# Side-chain replacements in a minibinder against CheD

The target was the probable chemoreceptor glutamine deamidase CheD from Rheinheimera.

Target sequence: MVRPVAPPHVIDMFLQPGEWLIADRDCRIRTLLGSCVSFTCWHAAARIGGMTHFLLPAASAAATELAPGRYADSGLSAMLSDLEKLGLKKNQLQVKIFGGACMFSGKIAQTRQIGQQNIAAARQLIVHHGLNCVAEHVGGFHHRNLIFEVWSGQVWLKQVKND

Starting binder: MSFEEALRELRRQFRRLGYRLEVEVEGRNAFVKIYDLKTGDWAILVPDFETLEELAERVREVLRNLAASQ

In silico complex, binder last:
């Protein structure tokens, strides 16, 4: 197993679907993605990061108000707002996009569309907010285990095998 | 040294530590796969970089970390 050297006091965090987190350089954020998409945001000078895990591109205003993290725009906007409150501006962030897999072979075209719709939504939001997207790993047919190391801004992933 | 020459040297150095290194560059994206030859596990680094020299340095950082944990 490949293991980068962590700080002595790593705080491990798990990001659930529909959540977002802000974390400092002592933290490592993990999540598991199928058709869902995550943004990672990293402020290099502050060593502060944010991560989202959204499920769908958009929904009604009522649904969005109830659970903003479930949707691409509202989840990203909430995370960016939290970073702004810390004095970290959008143009200072290094952003990456992950996920959007098609989870079913030969079954439901709707599920394949959801992953691709989430990817398209994420890319549109990058342009809309003027974000510096520096990498992406999206699409395909397998889950992704993500590890976001906030101390370095590095993201590791492993596409999950059939076990 | 060219990027391709750097990768050849890095692949040899990873191999000596028991890892297979695969690097794929697609436009602004790179995917650095590190396969542990003893266990069969792997992980992919998705680095940020602006130049191929920076990408090679990101891979060297991984190598140094792996060497230190030997």
């Amino acid at each position: 197993m490949v293991r980068p050297v962590a700080p002595p006091h790593v705080i491990d965090m798990f990001l659930q679907p529909g959540e977002w987190l802000i974390a400092d350089r002592d933290c490592r954020i993990r999540t598991l993605l199928g058709s869902c998409v995550s943004f990672t945001c990293w402020h290099a000078a502050a060593r502060i990061g944010g991560m989202t895990h959204f499920l769908l591109p958009a929904a009604s205003a009522a649904a969005t108000e109830l659970a903003p993290g479930r949707y691409a725009d509202s989840g990203l906007s909430a995370m960016l707002s939290d970073l702004e409150k810390l004095g970290l501006k959008k143009n200072q962030l290094q952003v990456k996009i992950f996920g959007g897999a098609c989870m079913f072979s030969g079954k439901i075209a709707q599920t394949r569309q959801i992953g691709q719709q989430n990817i398209a939504a994420a890319r549109q939001l990058i342009v809309h907010h003027g974000l510096n997207c520096v990498a992406e790993h999206v699409g395909g047919f397998h889950h992704r285990n993500l590890i976001f190391e906030v101390w370095s801004g590095q993201v590791w992933l492993k596409q999950v095998k059939n076990d | 040294m060219s990027f391709e020459e750097a990768l050849r040297e890095l692949r040899r150095q990873f191999r000596r530590l028991g890892y297979r290194l695969e690097v794929e560059v697609e436009g602004r994206n790179a995917f650095v796969k590190i396969y542990d030859l003893k266990t069969g596990d792997w992980a992919i680094l998705v680095p940020d970089f602006e130049t191929l020299e920076e990408l090679a340095e990101r891979v060297r950082e991984v190598l140094r970390n792996l060497a230190a944990s030997q």

All structures and binding outcomes here were computed, and none was measured.

## 1. Leu45 to Gly

Leu45, in the binder's third strand, rested against target Gln154 and Trp156. Versus the parent sequence, the Gly variant was predicted to be a far weaker binder. It could not be placed reliably on the target, probably because glycine removed the packing surface and loosened the strand.

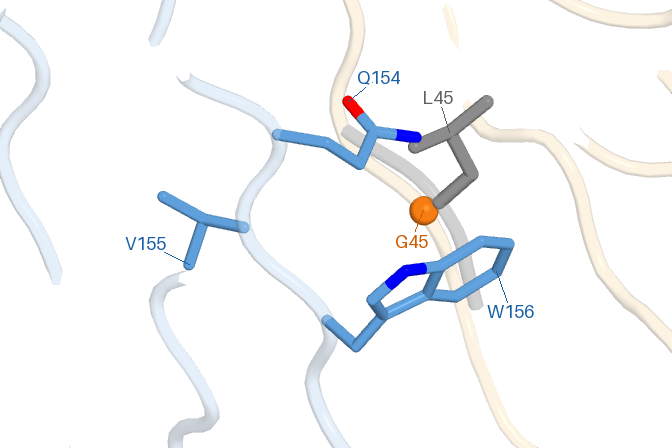
Leu45 to Gly, with the old side chain gray, the new residue orange, and target Gln154, Val155 and Trp156 blue. These views use one predicted model apiece and draw its polar contacts as dashes; the text goes by what most predictions agree on, which may be fewer bonds.

## 2. Ile44 to Leu

Ile44, in the same strand, met target Leu157 through both backbone pairing and side-chain packing. Carrying Leu, the binder was predicted to be weaker than the parent sequence. Its position was uncertain, but isoleucine's beta-branched shape may have supported the strand better.

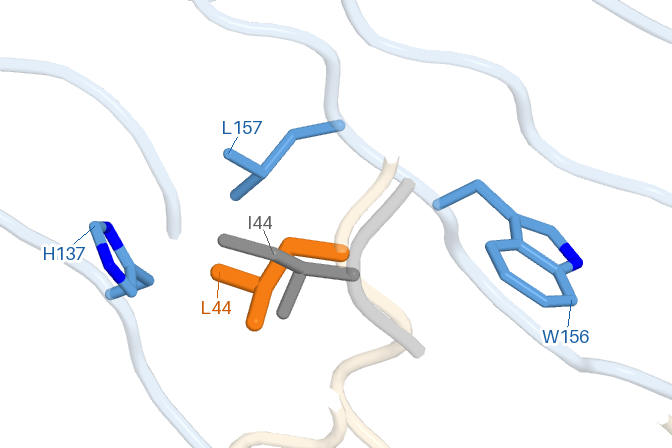
Ile44 to Leu, near target His137, Trp156 and Leu157.

## 3. Asp48 to Asn

Asp48, in the loop after the third strand, formed a salt bridge with target Lys96. The Asn variant's predicted affinity rose far above that of the parent sequence, and it became the new parent. Asn48 hydrogen-bonded to target Lys96 and the backbone of Ser152 and Gly153. Unlike a carboxylate, an amide can donate hydrogen bonds, which probably suited those backbone carbonyls.

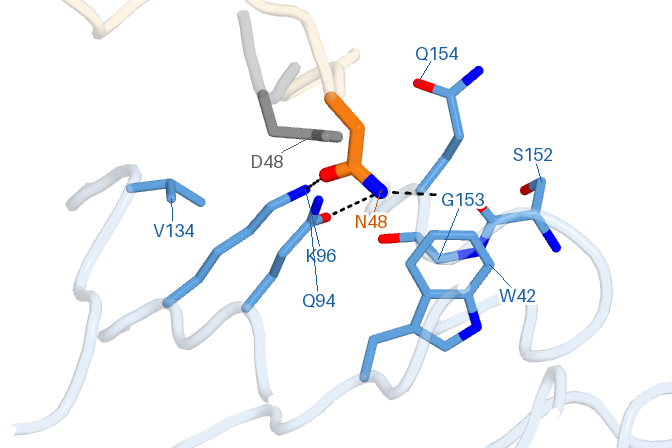
Asp48 to Asn, among target Lys96, Ser152 and Gly153.

## 4. Arg28 to Tyr and Ala43 to Leu

Binder loop residue Arg28 hydrogen-bonded to target Asn132 and touched Val134, while third-strand Ala43 lay against target Trp156. In this variant, the modelled interaction was weakened. Tyr28 only grazed Val134, and Leu43 still met Trp156. Binder Asn29 lost its bond to the target Glu136 backbone, and binder Trp42 its packing with target Lys158 and Gln159. These losses may explain the decline, but neither replacement could be blamed alone.

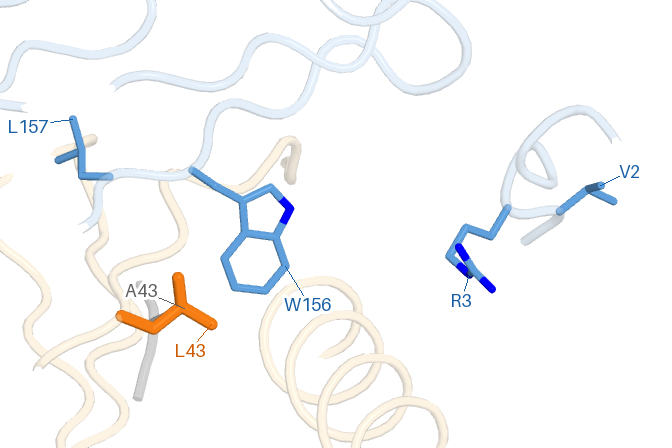
Ala43 to Leu, near target Val2, Arg3, Trp156 and Leu157.

## 5. Asp41 to Glu and Val46 to Thr

In the third strand, Asp41 formed a salt bridge with target Lys158, while Val46 touched target Phe98 and bonded through its backbone to Lys96 and Val155. Put simply, the pair was predicted to make the binder stick far less tightly. Those contacts survived, and Thr46 added hydrogen bonds to Lys96 and Val155, but binder Asn29 and Trp42 lost hold of target Glu136 and Lys158, respectively. Burying a hydroxyl beside Phe98 may have been costly, though this variant did not separate the replacements.

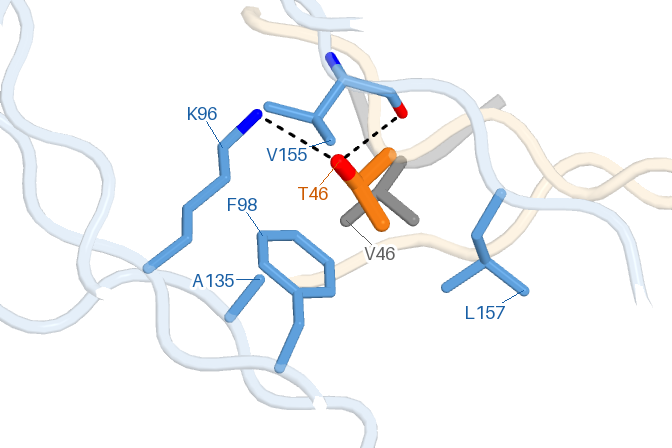
Val46 to Thr, beside target Lys96, Phe98 and Val155.

## 6. Ala43 to Met

Ala43 offered only a methyl group to target Trp156. Versus the parent sequence, the Met variant was predicted to be about as good a binder, and it was not kept. Met43 touched the same tryptophan, so its length apparently added little.

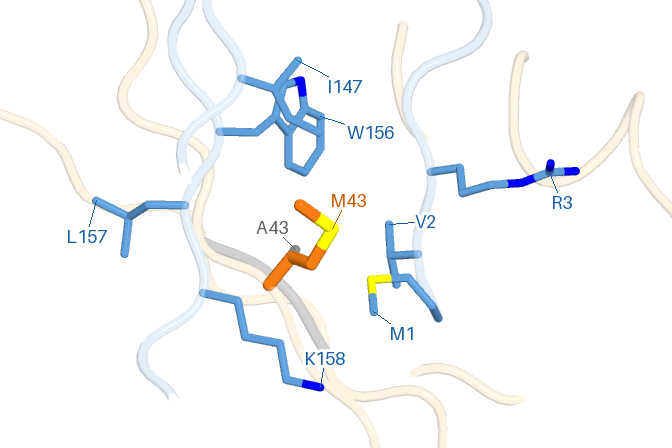
Ala43 to Met, near target Trp156, Leu157 and Lys158.

## 7. Asn65 to Val

Asn65, in the binder's second helix, brushed target Val5. Carrying Val, the binder was predicted to be much like the parent sequence, which stayed in place. Val65 had no lasting target contact, suggesting a peripheral position. Binder Asn29 lost its bond to target Glu136 without evident cost.

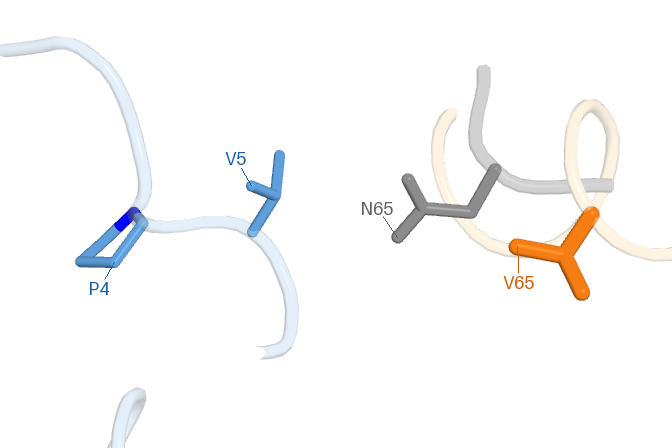
Asn65 to Val, near target Pro4 and Val5.

## 8. Ser2 to Thr and Arg58 to Ile

Ser2, at the binder's N-terminus, had no stable target contact, and second-helix Arg58 only skimmed target Gln154. The variant's computed affinity rose above that of the parent sequence, and both replacements were carried forward.

Thr2 remained unengaged, while Ile58 packed against target Arg3. Binder Asp41 switched its salt bridge from target Lys158 to Lys161, and binder Trp42 gained backbone hydrogen bonds with target Gln159. Bonds from binder Asn29 to target Glu136 and from binder Asn48 to target Ser152 disappeared. Removing a positive charge near Arg3 plausibly helped, but neither replacement was tested alone.

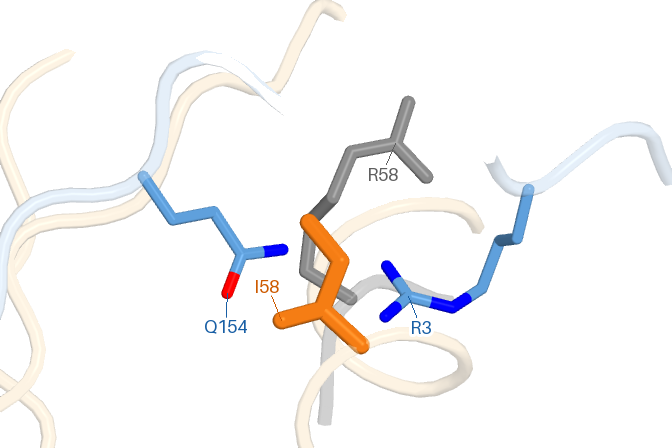
Arg58 to Ile, beside target Arg3 and Gln154.

## 9. Arg28 to Met

Binder Arg28 now made only glancing contact with target Val134. In the Met variant, the predicted interaction was preserved, and the parent sequence was retained. Met28 found no steady partner, although binder Asn48 regained its bond to target Ser152. Position 28 seemed to contribute little in this parent.

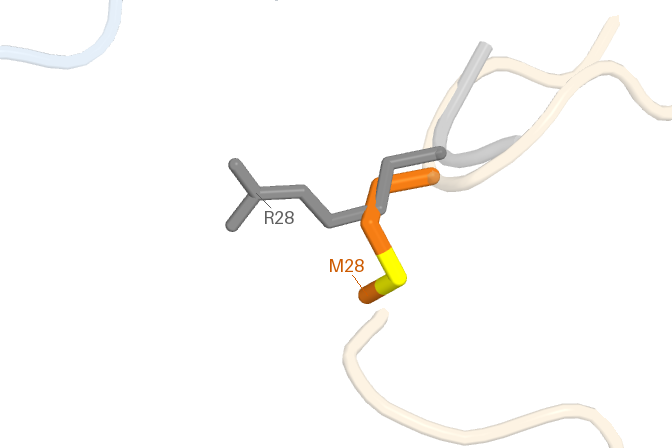
Arg28 to Met, with no target residue close enough to draw.

## 10. Glu61 to Met

Glu61, in the second helix, just reached target Arg3. Met was expected to leave the binder sticking much as before, and it was not adopted. Met61 packed against Arg3, but that may only have offset the loss of a favorable opposite charge.

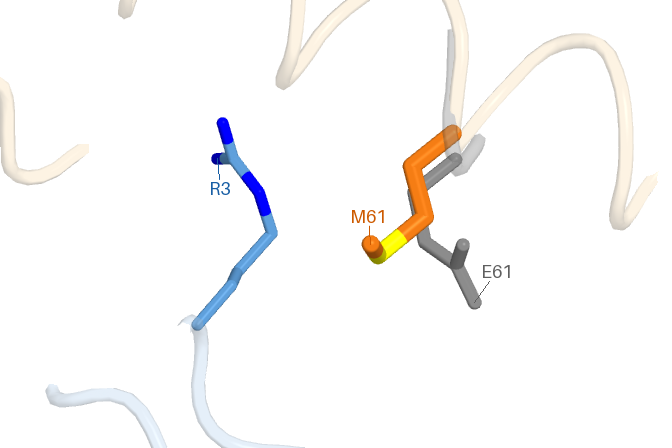
Glu61 to Met, beside target Arg3.

## 11. Asn29 to Gln

Asn29, in the binder's second strand, sat against target Ala135. Versus the parent sequence, the Gln variant was predicted to be the stronger binder, and it became the parent. Gln29 kept that contact and hydrogen-bonded to the target Glu136 backbone. Its extra methylene probably eased a bond that asparagine had made only in some designs.

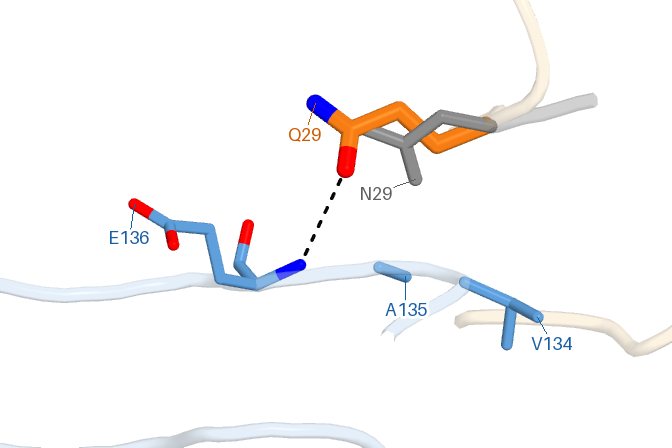
Asn29 to Gln, alongside target Val134, Ala135 and Glu136.

## 12. Asp41 to Glu

Binder Asp41 lay against target Lys161 in a salt bridge. Carrying Glu, the binder was predicted to be about equal to the parent sequence, so Asp stayed. Glu41 had no persistent partner, and binder Trp42 lost packing with target Lys158 and one bond to Gln159, while binder Glu57 gained contact with target Arg3. The salt bridge appeared dispensable. This also pointed to Thr46 as the problem in variant 5, although the parents differed.

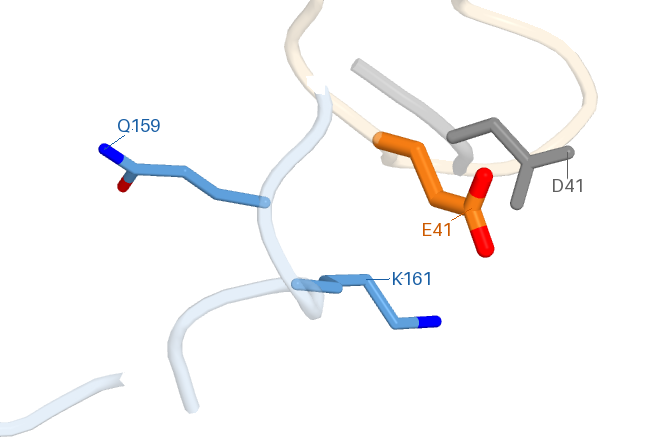
Asp41 to Glu, near target Gln159 and Lys161.

## 13. Asn48 to Arg

Binder Asn48 made hydrogen bonds with target Gln94, Lys96, Gly153 and Gln154. The Arg variant's predicted affinity sank far below that of the parent sequence. No dependable bound arrangement emerged. Arginine was probably too long for this polar site, and its charge may have repelled Lys96.

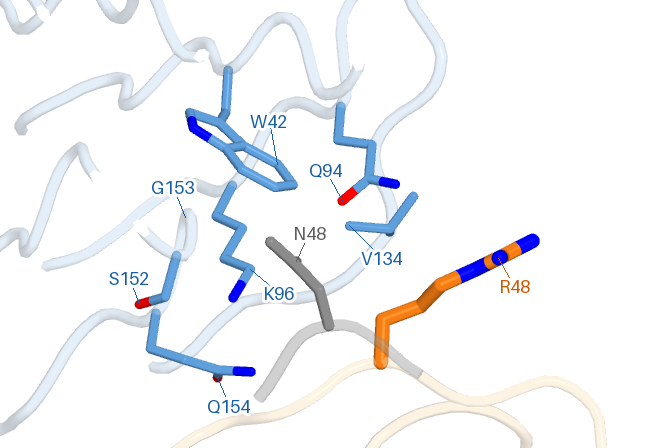
Asn48 to Arg, among target Gln94, Lys96, Gly153 and Gln154.

## 14. Val46 to Ile

Binder Val46 packed against target Lys96 and Phe98, with backbone bonds to Lys96 and Val155. In the Ile variant, the modelled interaction was preserved, and Val was retained. Ile46 kept these contacts and reached target Leu157, but binder Ile44 lost its packing there, suggesting an even trade.

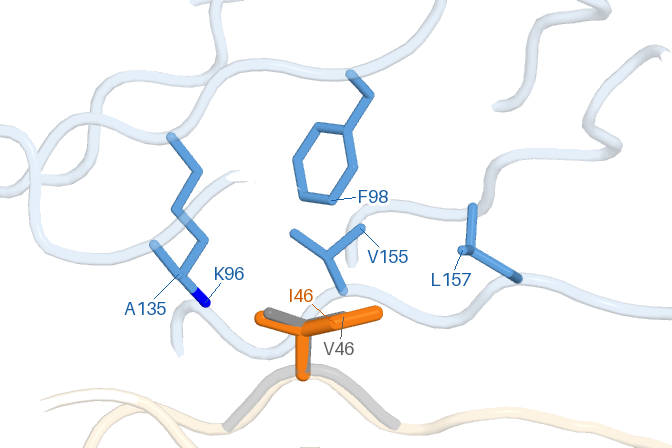
Val46 to Ile, beside target Lys96, Phe98 and Leu157.

## 15. Gln29 to Leu

Binder Gln29 touched target Ala135 and bonded to the Glu136 backbone. Leu was predicted to make the binder stick far less tightly than the parent sequence. Leu29 still met Ala135 but could not form the hydrogen bond, and it probably left a polar backbone group covered without a partner.

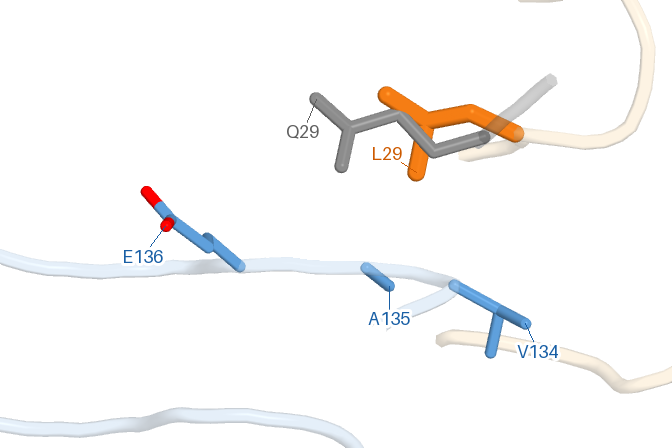
Gln29 to Leu, alongside target Val134, Ala135 and Glu136.

## 16. Val46 to Gly

Binder Val46 paired with target Val155 and filled the space beside Lys96 and Phe98. Versus the parent sequence, the Gly variant was predicted to be much the weaker binder. Its placement was unresolved. As at position 45, glycine likely cost both packing and strand rigidity.

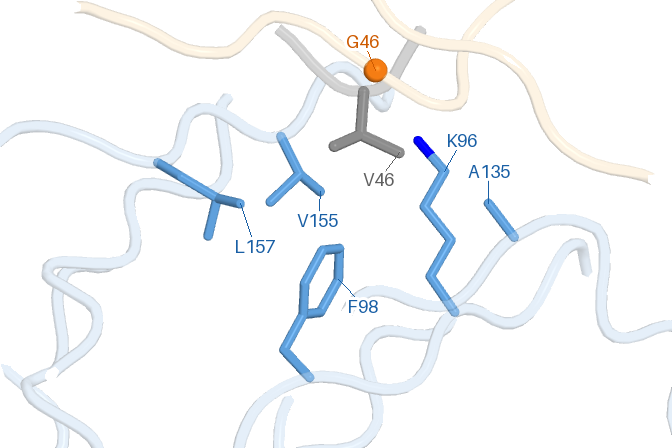
Val46 to Gly, laid onto the parent's pose beside target Lys96, Phe98 and Val155.

## Final design and target preferences

The best design carried Ser2 to Thr, Asn29 to Gln, Asp48 to Asn and Arg58 to Ile. It was predicted to bind far better than the starting binder, with a confidently modelled interface.

Final binder: MTFEEALRELRRQFRRLGYRLEVEVEGRQAFVKIYDLKTGDWAILVPNFETLEELAEIVREVLRNLAASQ

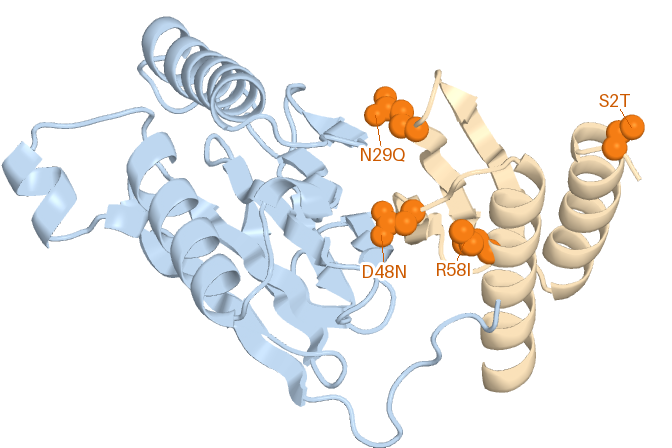
The final complex, with the target pale blue, the binder pale orange and the changed side chains as orange spheres.

The predictions favored a binder strand, residues 42 to 46, paired with target Val155, Leu157 and Gln159. It did best with hydrophobic side chains: Ile44 against target Leu157, Leu45 against target Trp156, and Val or Ile at 46 against target Phe98. Binder Ile34, Ala43 and Val62 also surrounded Trp156, and binder Phe31 met target His137.

Around this core, the predictions favored neutral amides that reached the target backbone, Gln at binder position 29 and Asn at 48, and possibly a nonpolar residue at 58. Binder positions 28, 41, 43, 61 and 65 tolerated the single replacements tried, without gain. The predictions argued against Gly at 45 or 46, Leu at 29 or 44, Asp or Arg at 48, and probably Thr at 46.